The starting design was a 91-residue minibinder set against a bacterial TNase-like domain-containing protein, with two of its helices forming the interface.

Target sequence: MKAFVYKAKIVRVVDGDTVDCDLDLGFSTILKKKRIRLSGINAPESRTRNLEEKKLGLAAKARLGVLCGDEVILDSEGVGKFGRILGVLYTLDGENINEKLVAEGHARHYDGGKRTGW

Starting design: SKEAQIRTIERLALKFAREFIEEELEAMRREGSEDAGEKFREALRAGLEVFVAVFLQTLREKGLAETEEEVRAGDRRARRAYRALVREVLQ

Predicted starting complex, target first:
Amino acid sequence: MKAFVYKAKIVRVVDGDTVDCDLDLGFSTILKKKRIRLSGINAPESRTRNLEEKKLGLAAKARLGVLCGDEVILDSEGVGKFGRILGVLYTLDGENINEKLVAEGHARHYDGGKRTGW
Amino acid sequence: SKEAQIRTIERLALKFAREFIEEELEAMRREGSEDAGEKFREALRAGLEVFVAVFLQTLREKGLAETEEEVRAGDRRARRAYRALVREVLQ
């Protein structure tokens, strides 16, 4: 049984594992400009001086953007450190975007430990 | 329509390409070193390859570029769009 699942309108893609969204809570209530961290994964940094990592980060960011389009489904896991929402994004057709990025090599599974290099 | 879907994917991908190009231009201007211009051009070439790859991957996944001719057309389209965007940002 799934709880805390919301339709989310993409406001911007921040990087390969982070988006800003407007969340439709139902009941005529919209949470505006909420930052979503894609749970369980990590993507290369797109704003680094390391050109190789920057290329990988740009690819992940761009791919996330085209996968999301205008709207996604957020399966929320709660609020993490610094107030970001943690969750899994699904396409409107039900495809798990977090896992798709990993399967395509744009992201790696990550459980909150030490970040490794790219 | 097929063309409308391709235009949507192109627009979304170009949004990220623009952000990249603008960030690299800002970085080049801040650096000011003798090789800043060469580094900038290298970064733009790398960005082109990434943009084209993501665009074509998305077209193939959605069945919008299935034949070799369609893939080549998508490749030419993406390169043309990226280069035009670079010119627009640099003007």

On binder helix 1, Leu12, Phe16 and Phe20 covered a target surface running from Val66 to Lys54, while Glu19 and Glu24 formed salt bridges with target Lys61 and Lys54. On helix 2, Val50 and Val54 lay against target Leu58, Ala59 and Ala62, and binder Gln57, Thr58 and Glu61 gathered around target Arg63.

All structures and outcomes here were computed, and none came from an assay. Each mutant was compared with the parent, the best design up to that point.

## Mutant 1: L12W+Q57K

L12W+Q57K left the modelled interaction about the same, and the parent stayed. Binder Trp12 reached beyond target Val66 to Gly69 and hydrogen-bonded to Asp70. Binder Lys57 replaced a hydrogen bond to target Glu104 with a salt bridge, but brought positive charge close to target Arg63. Gains and costs may have cancelled.

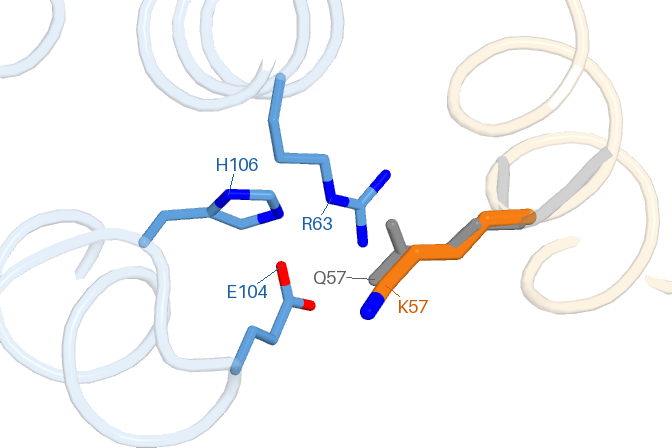
Q57K, with the old side chain in gray, the new one in orange, and target Arg63, Glu104 and His106 in blue. The close-ups each come from a single predicted structure, whose polar contacts are dashed; the description keeps to bonds found in a majority of the models.

## Mutant 2: Q57L

With Q57L, the modelled interaction got weaker. Binder Gln57 had rested against target Arg63 and hydrogen-bonded to Glu104. Leucine could not make that bond and only grazed the arginine, suggesting that this charged patch suits a polar side chain.

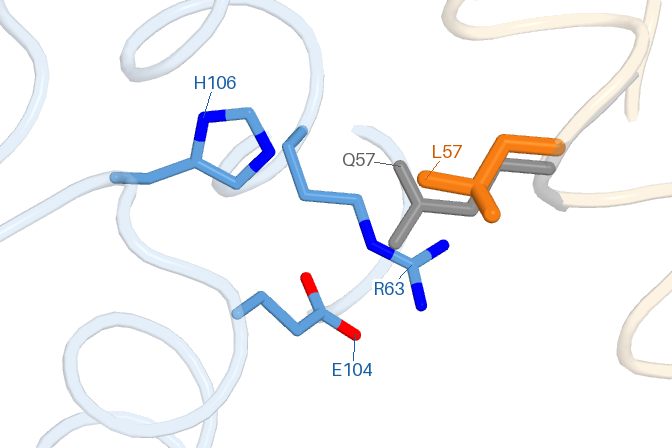
Q57L beside target Arg63, Glu104 and His106.

## Mutant 3: Q57E+E61D

Q57E+E61D made the modelled interaction much stronger, and this mutant became the parent. Binder Glu57 stayed against target Arg63 and hydrogen-bonded to His106 in place of Glu104. The shorter binder Asp61 kept the salt bridges to target Arg63 and Lys100 and was no longer near Glu95, although both acids lay close to target Glu104. A better charge match around Arg63 probably helped, but neither substitution was tested alone.

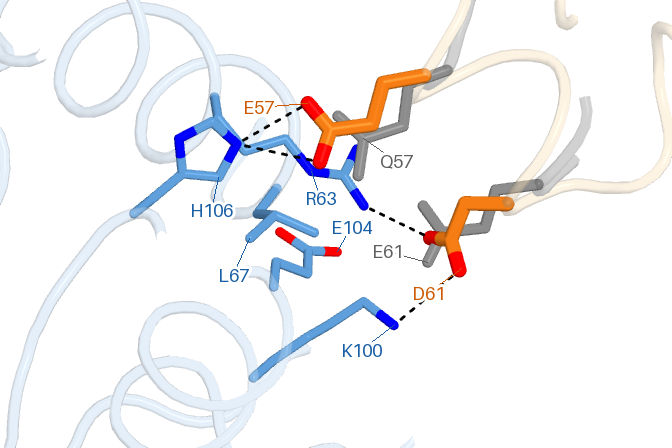
Q57E+E61D among target Arg63, Lys100, Glu104 and His106.

## Mutant 4: F20A+E23H

The modelled interaction was much weaker with F20A+E23H. In the parent, binder Phe20 covered target Leu58 and binder Glu23 paired with target Arg47. The mutant could not be placed reliably, so its contacts were unknown. Removing the ring, the charge or both could have been responsible.

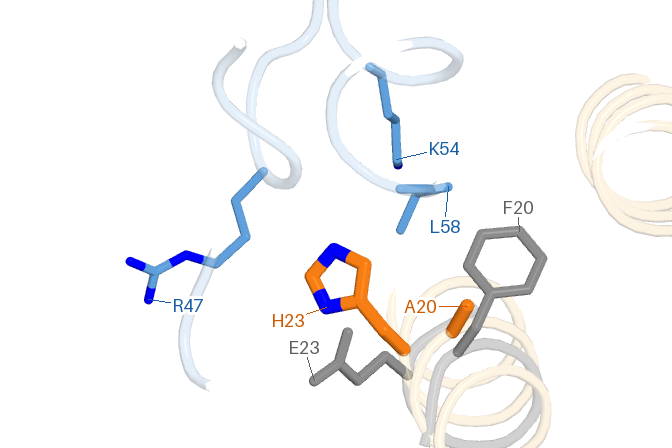
F20A+E23H with target Arg47, Lys54 and Leu58.

## Mutant 5: E24L+E57R

E24L+E57R greatly weakened the modelled interaction, and no dependable binding arrangement emerged. Binder Glu24 had formed a salt bridge with target Lys54, and binder Glu57 had contacted target Arg63 and His106. Removing one acid and reversing the other's charge plausibly suited this basic surface poorly.

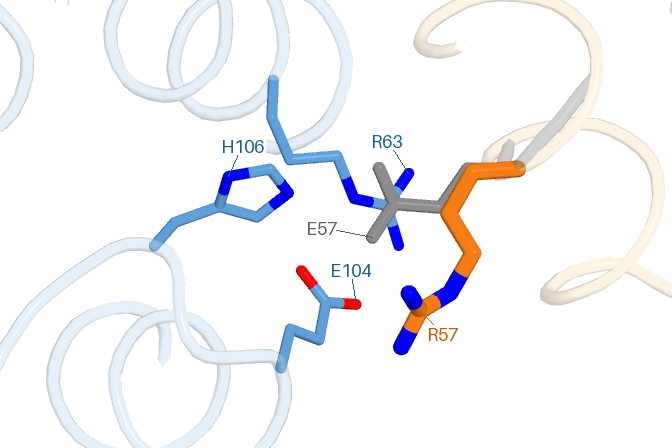
E57R laid onto the parent's pose, near target Arg63, Glu104 and His106.

## Mutant 6: I9V+E57L

I9V+E57L gave a much weaker modelled interaction. Binder position 9 only brushed target Val66 with either side chain. Binder Leu57 still lay against target Arg63, but lacked the negative charge and the hydrogen bond to His106. Together with Q57L, this pointed to position 57 as the likelier cause without isolating it.

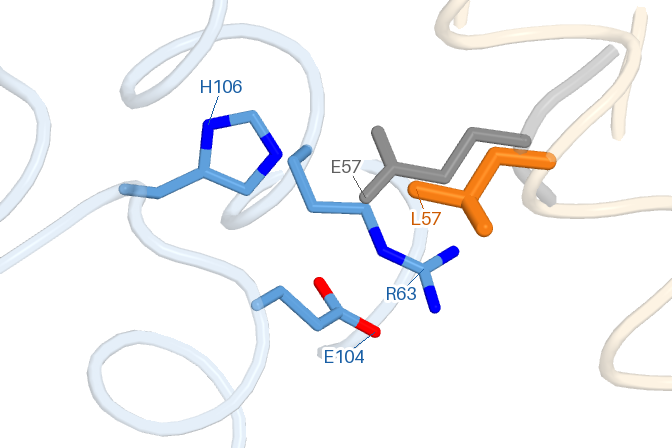
E57L next to target Arg63, Glu104 and His106.

## Mutant 7: F16V

F16V strengthened the modelled interaction and was carried forward. The binder's phenylalanine had touched target Val13, Ala62 and Gly65, whereas valine sat against Lys61 and Ala62. Binder Lys15 gained a hydrogen bond to the backbone of target Val11, and binder Glu19 gained a salt bridge to target Arg12. The smaller side chain may have let helix 1 settle against that strand.

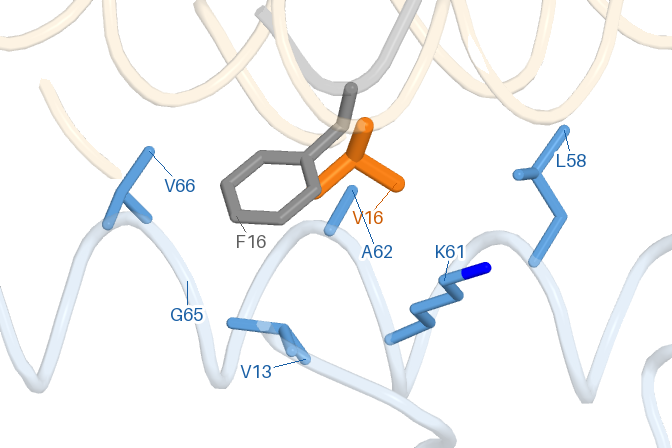
F16V amid target Val13, Lys61, Ala62 and Gly65.

## Mutant 8: L12M+T58M

With L12M+T58M, the modelled interaction became much weaker. Binder Met12 kept leucine's contacts with target Val66 and Gly69, while binder Met58 touched target Arg63 without threonine's hydrogen bond. The bond from binder Lys15 to target Val11 also disappeared. Either methionine could have disturbed the fit.

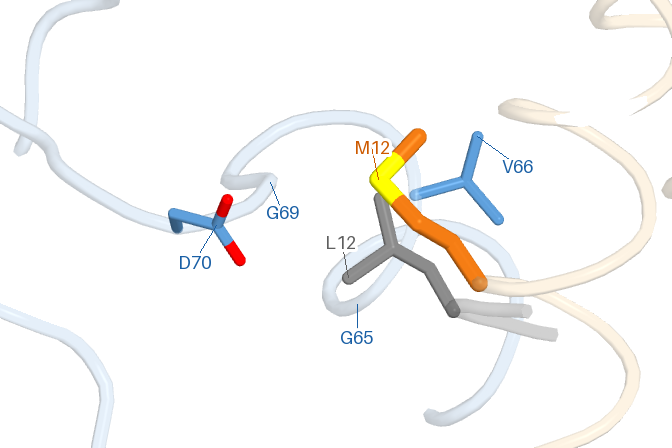
L12M near target Gly65, Val66, Gly69 and Asp70.

## Mutant 9: D61N

D61N weakened the modelled interaction sharply. Asparagine is about the size of aspartate but neutral, and binder position 61 lost its salt bridges to target Arg63 and Lys100. The bridge that binder Glu57 made to Arg63 in the parent went too. The negative charge therefore appeared important, despite target Glu104 nearby.

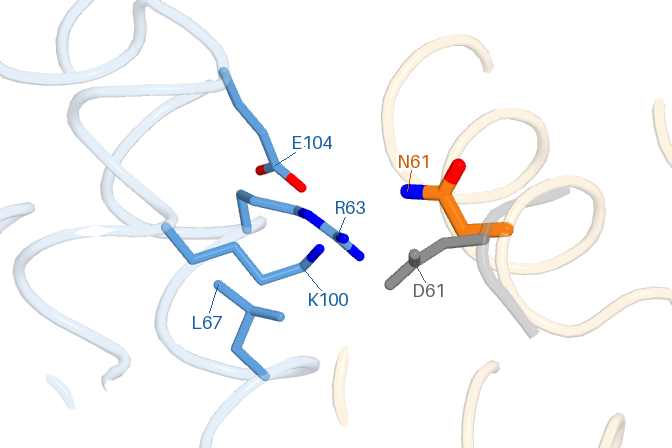
D61N with target Arg63, Leu67, Lys100 and Glu104.

## Mutant 10: E19F+E42L

E19F+E42L left the modelled interaction far weaker. Binder Phe19 lay against target Lys61 but could not replace glutamate's salt bridges to Arg12 and Lys61. Binder Leu42 lost the contact with target Leu51 and found no stable alternative. A new bridge from binder Glu23 to Lys61 evidently did not compensate.

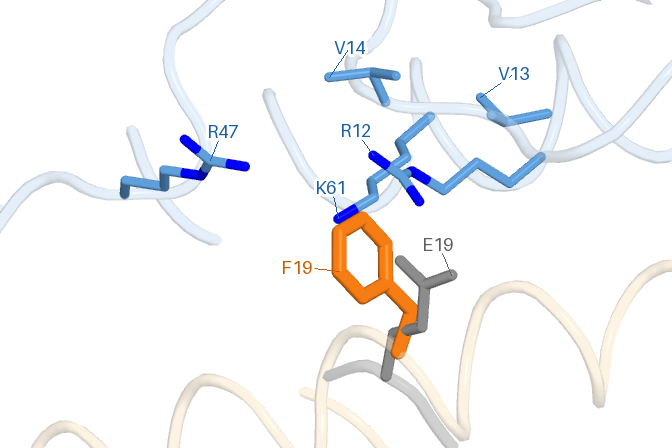
E19F beside target Arg12, Arg47 and Lys61.

## Mutant 11: T58W

The modelled interaction got much weaker with T58W. Binder Trp58 contacted target Ala62 and Val66 but gave up the hydrogen bond to Arg63. Binder Val54 and Glu57 also lost hold of that arginine, suggesting that the bulky ring disrupted the network around it.

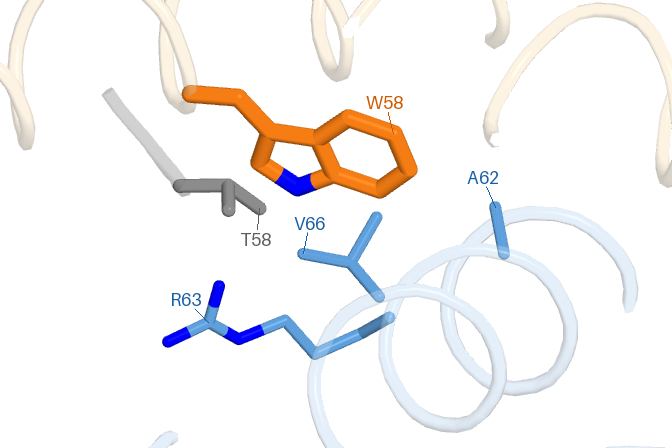
T58W against target Ala62, Arg63 and Val66.

## Mutant 12: V50L

V50L produced a much weaker modelled interaction. Binder Val50 had fitted among target Lys55, Leu58 and Ala59. Leucine lost Ala59, and binder Phe20 and Glu24 no longer lay snugly against target Lys54. The longer side chain may have propped the surfaces apart.

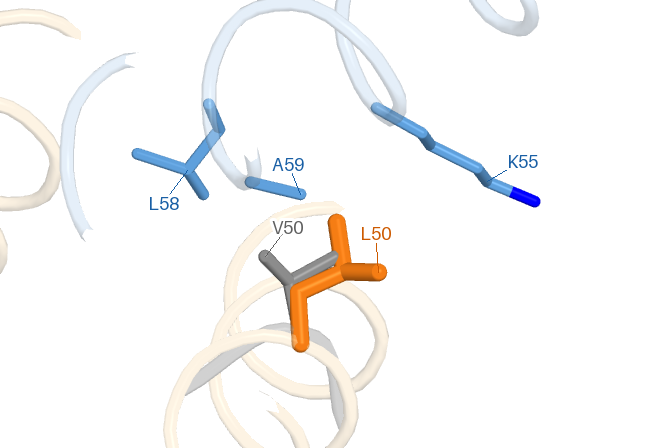
V50L among target Lys55, Leu58 and Ala59.

## Mutant 13: E19D+E23W

After E19D+E23W, the modelled interaction was essentially unchanged, and the parent was retained. Binder Asp19 kept the salt bridges to target Arg12 and Lys61 and added one to Arg47. Binder Trp23 leaned on Arg47 where glutamate had paired with it, so one acid may have taken over from the other.

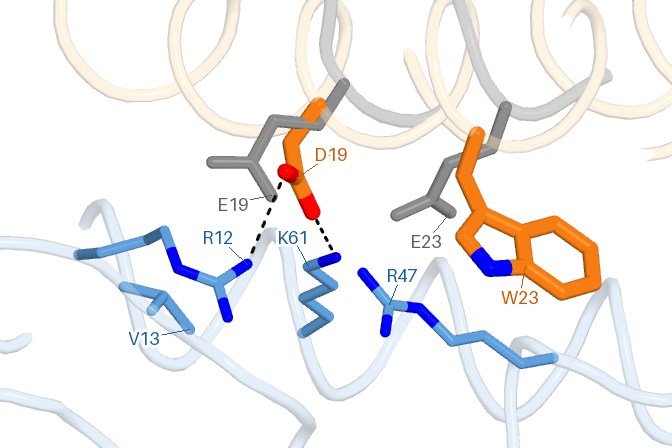
E19D+E23W with target Arg12, Arg47 and Lys61.

## Mutant 14: T58S

T58S made little difference to the modelled interaction and was not carried forward. Binder Ser58 lost the contact with target Val66 but preserved the hydrogen bond to Arg63. Set beside the methionine and tryptophan mutants, this suggested that a small side chain with a hydroxyl mattered more than touching Val66.

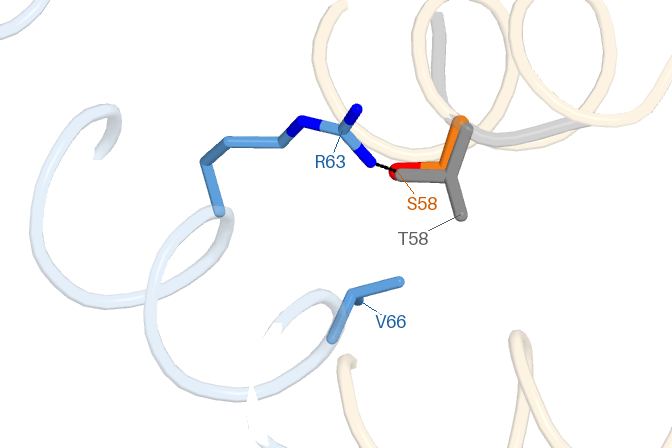
T58S beside target Arg63 and Val66.

## Mutant 15: E42V

The modelled interaction held steady with E42V, and the parent stayed. Binder Glu42 had rested on target Leu51, which valine scarcely reached. That contact probably contributed little.

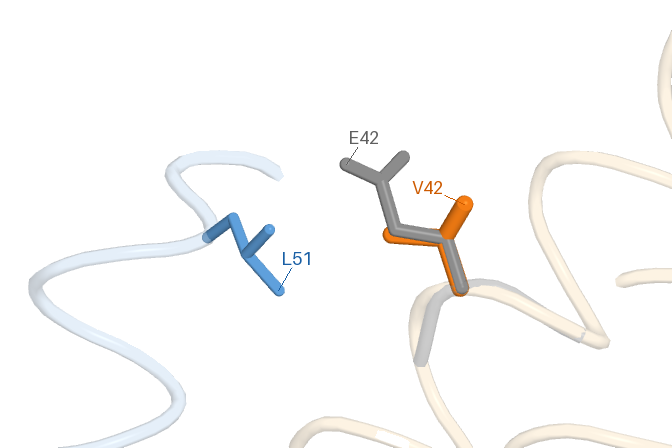
E42V near target Leu51.

## Mutant 16: V16E+E57K

V16E+E57K made the modelled interaction much weaker. Binder Glu16 gained a salt bridge to target Lys61 but put a charge against nonpolar Val13 and Ala62. Binder Lys57 paired with target Glu104, lost the bonds to Arg63 and His106, and set like charges together at Arg63. Either substitution could have been costly.

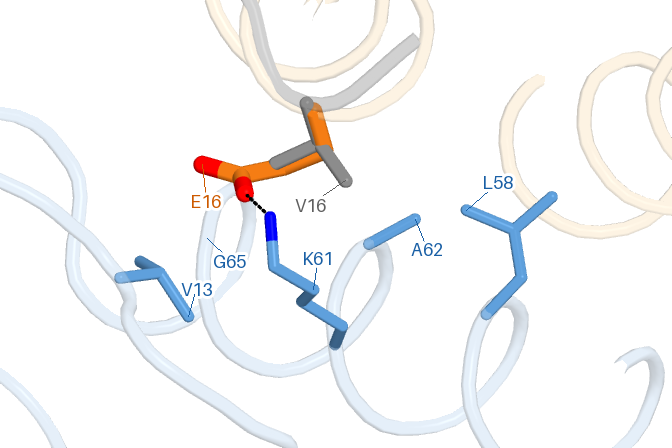
V16E amid target Val13, Lys61 and Ala62.

## The final design

The best design overall was mutant 7, carrying F16V+Q57E+E61D. Its modelled interaction was much stronger than that of the starting design, and its interface was predicted with confidence.

Final sequence: SKEAQIRTIERLALKVAREFIEEELEAMRREGSEDAGEKFREALRAGLEVFVAVFLETLRDKGLAETEEEVRAGDRRARRAYRALVREVLQ

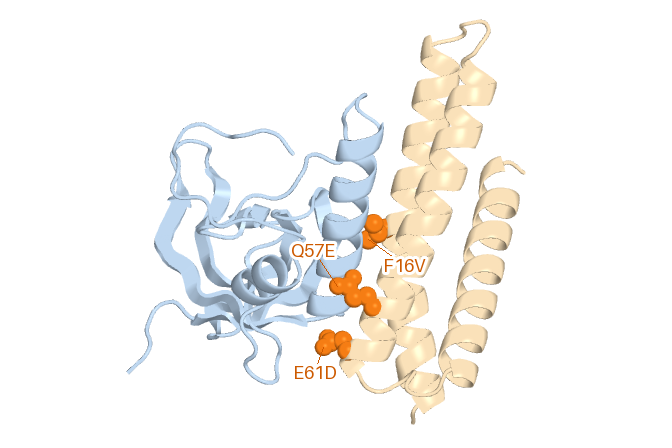
The whole final complex, with the target in pale blue, the binder in pale orange and the side chains changed by F16V+Q57E+E61D as orange spheres.

## What the predictions favored

The predictions favored compact nonpolar side chains at the center of the interface, with acids facing the target's basic residues around them. Binder Val16, Val50 and Val54 fitted the target helix around Ala59 and Ala62, flanked by binder Leu12 and Phe20. Valine did better than phenylalanine at position 16 and much better than leucine at 50.

Around target Arg63, the favored binder residues were an acid at 61 that also reached target Lys100, a small hydroxyl side chain at 58, and glutamate at 57, although its benefit was never isolated. On helix 1, binder acids at 19, 23 and 24 met target Arg12, Lys61, Arg47 and Lys54. Support for these acids and for Phe20 came only from paired substitutions. Binder position 42 tolerated valine, and positions 12 and 23 each accepted tryptophan in one pairing.

The predictions argued against extra bulk at binder positions 16, 50 and 58, leucine at 57, and removing an acid that paired with a target arginine or lysine, most clearly Asp61.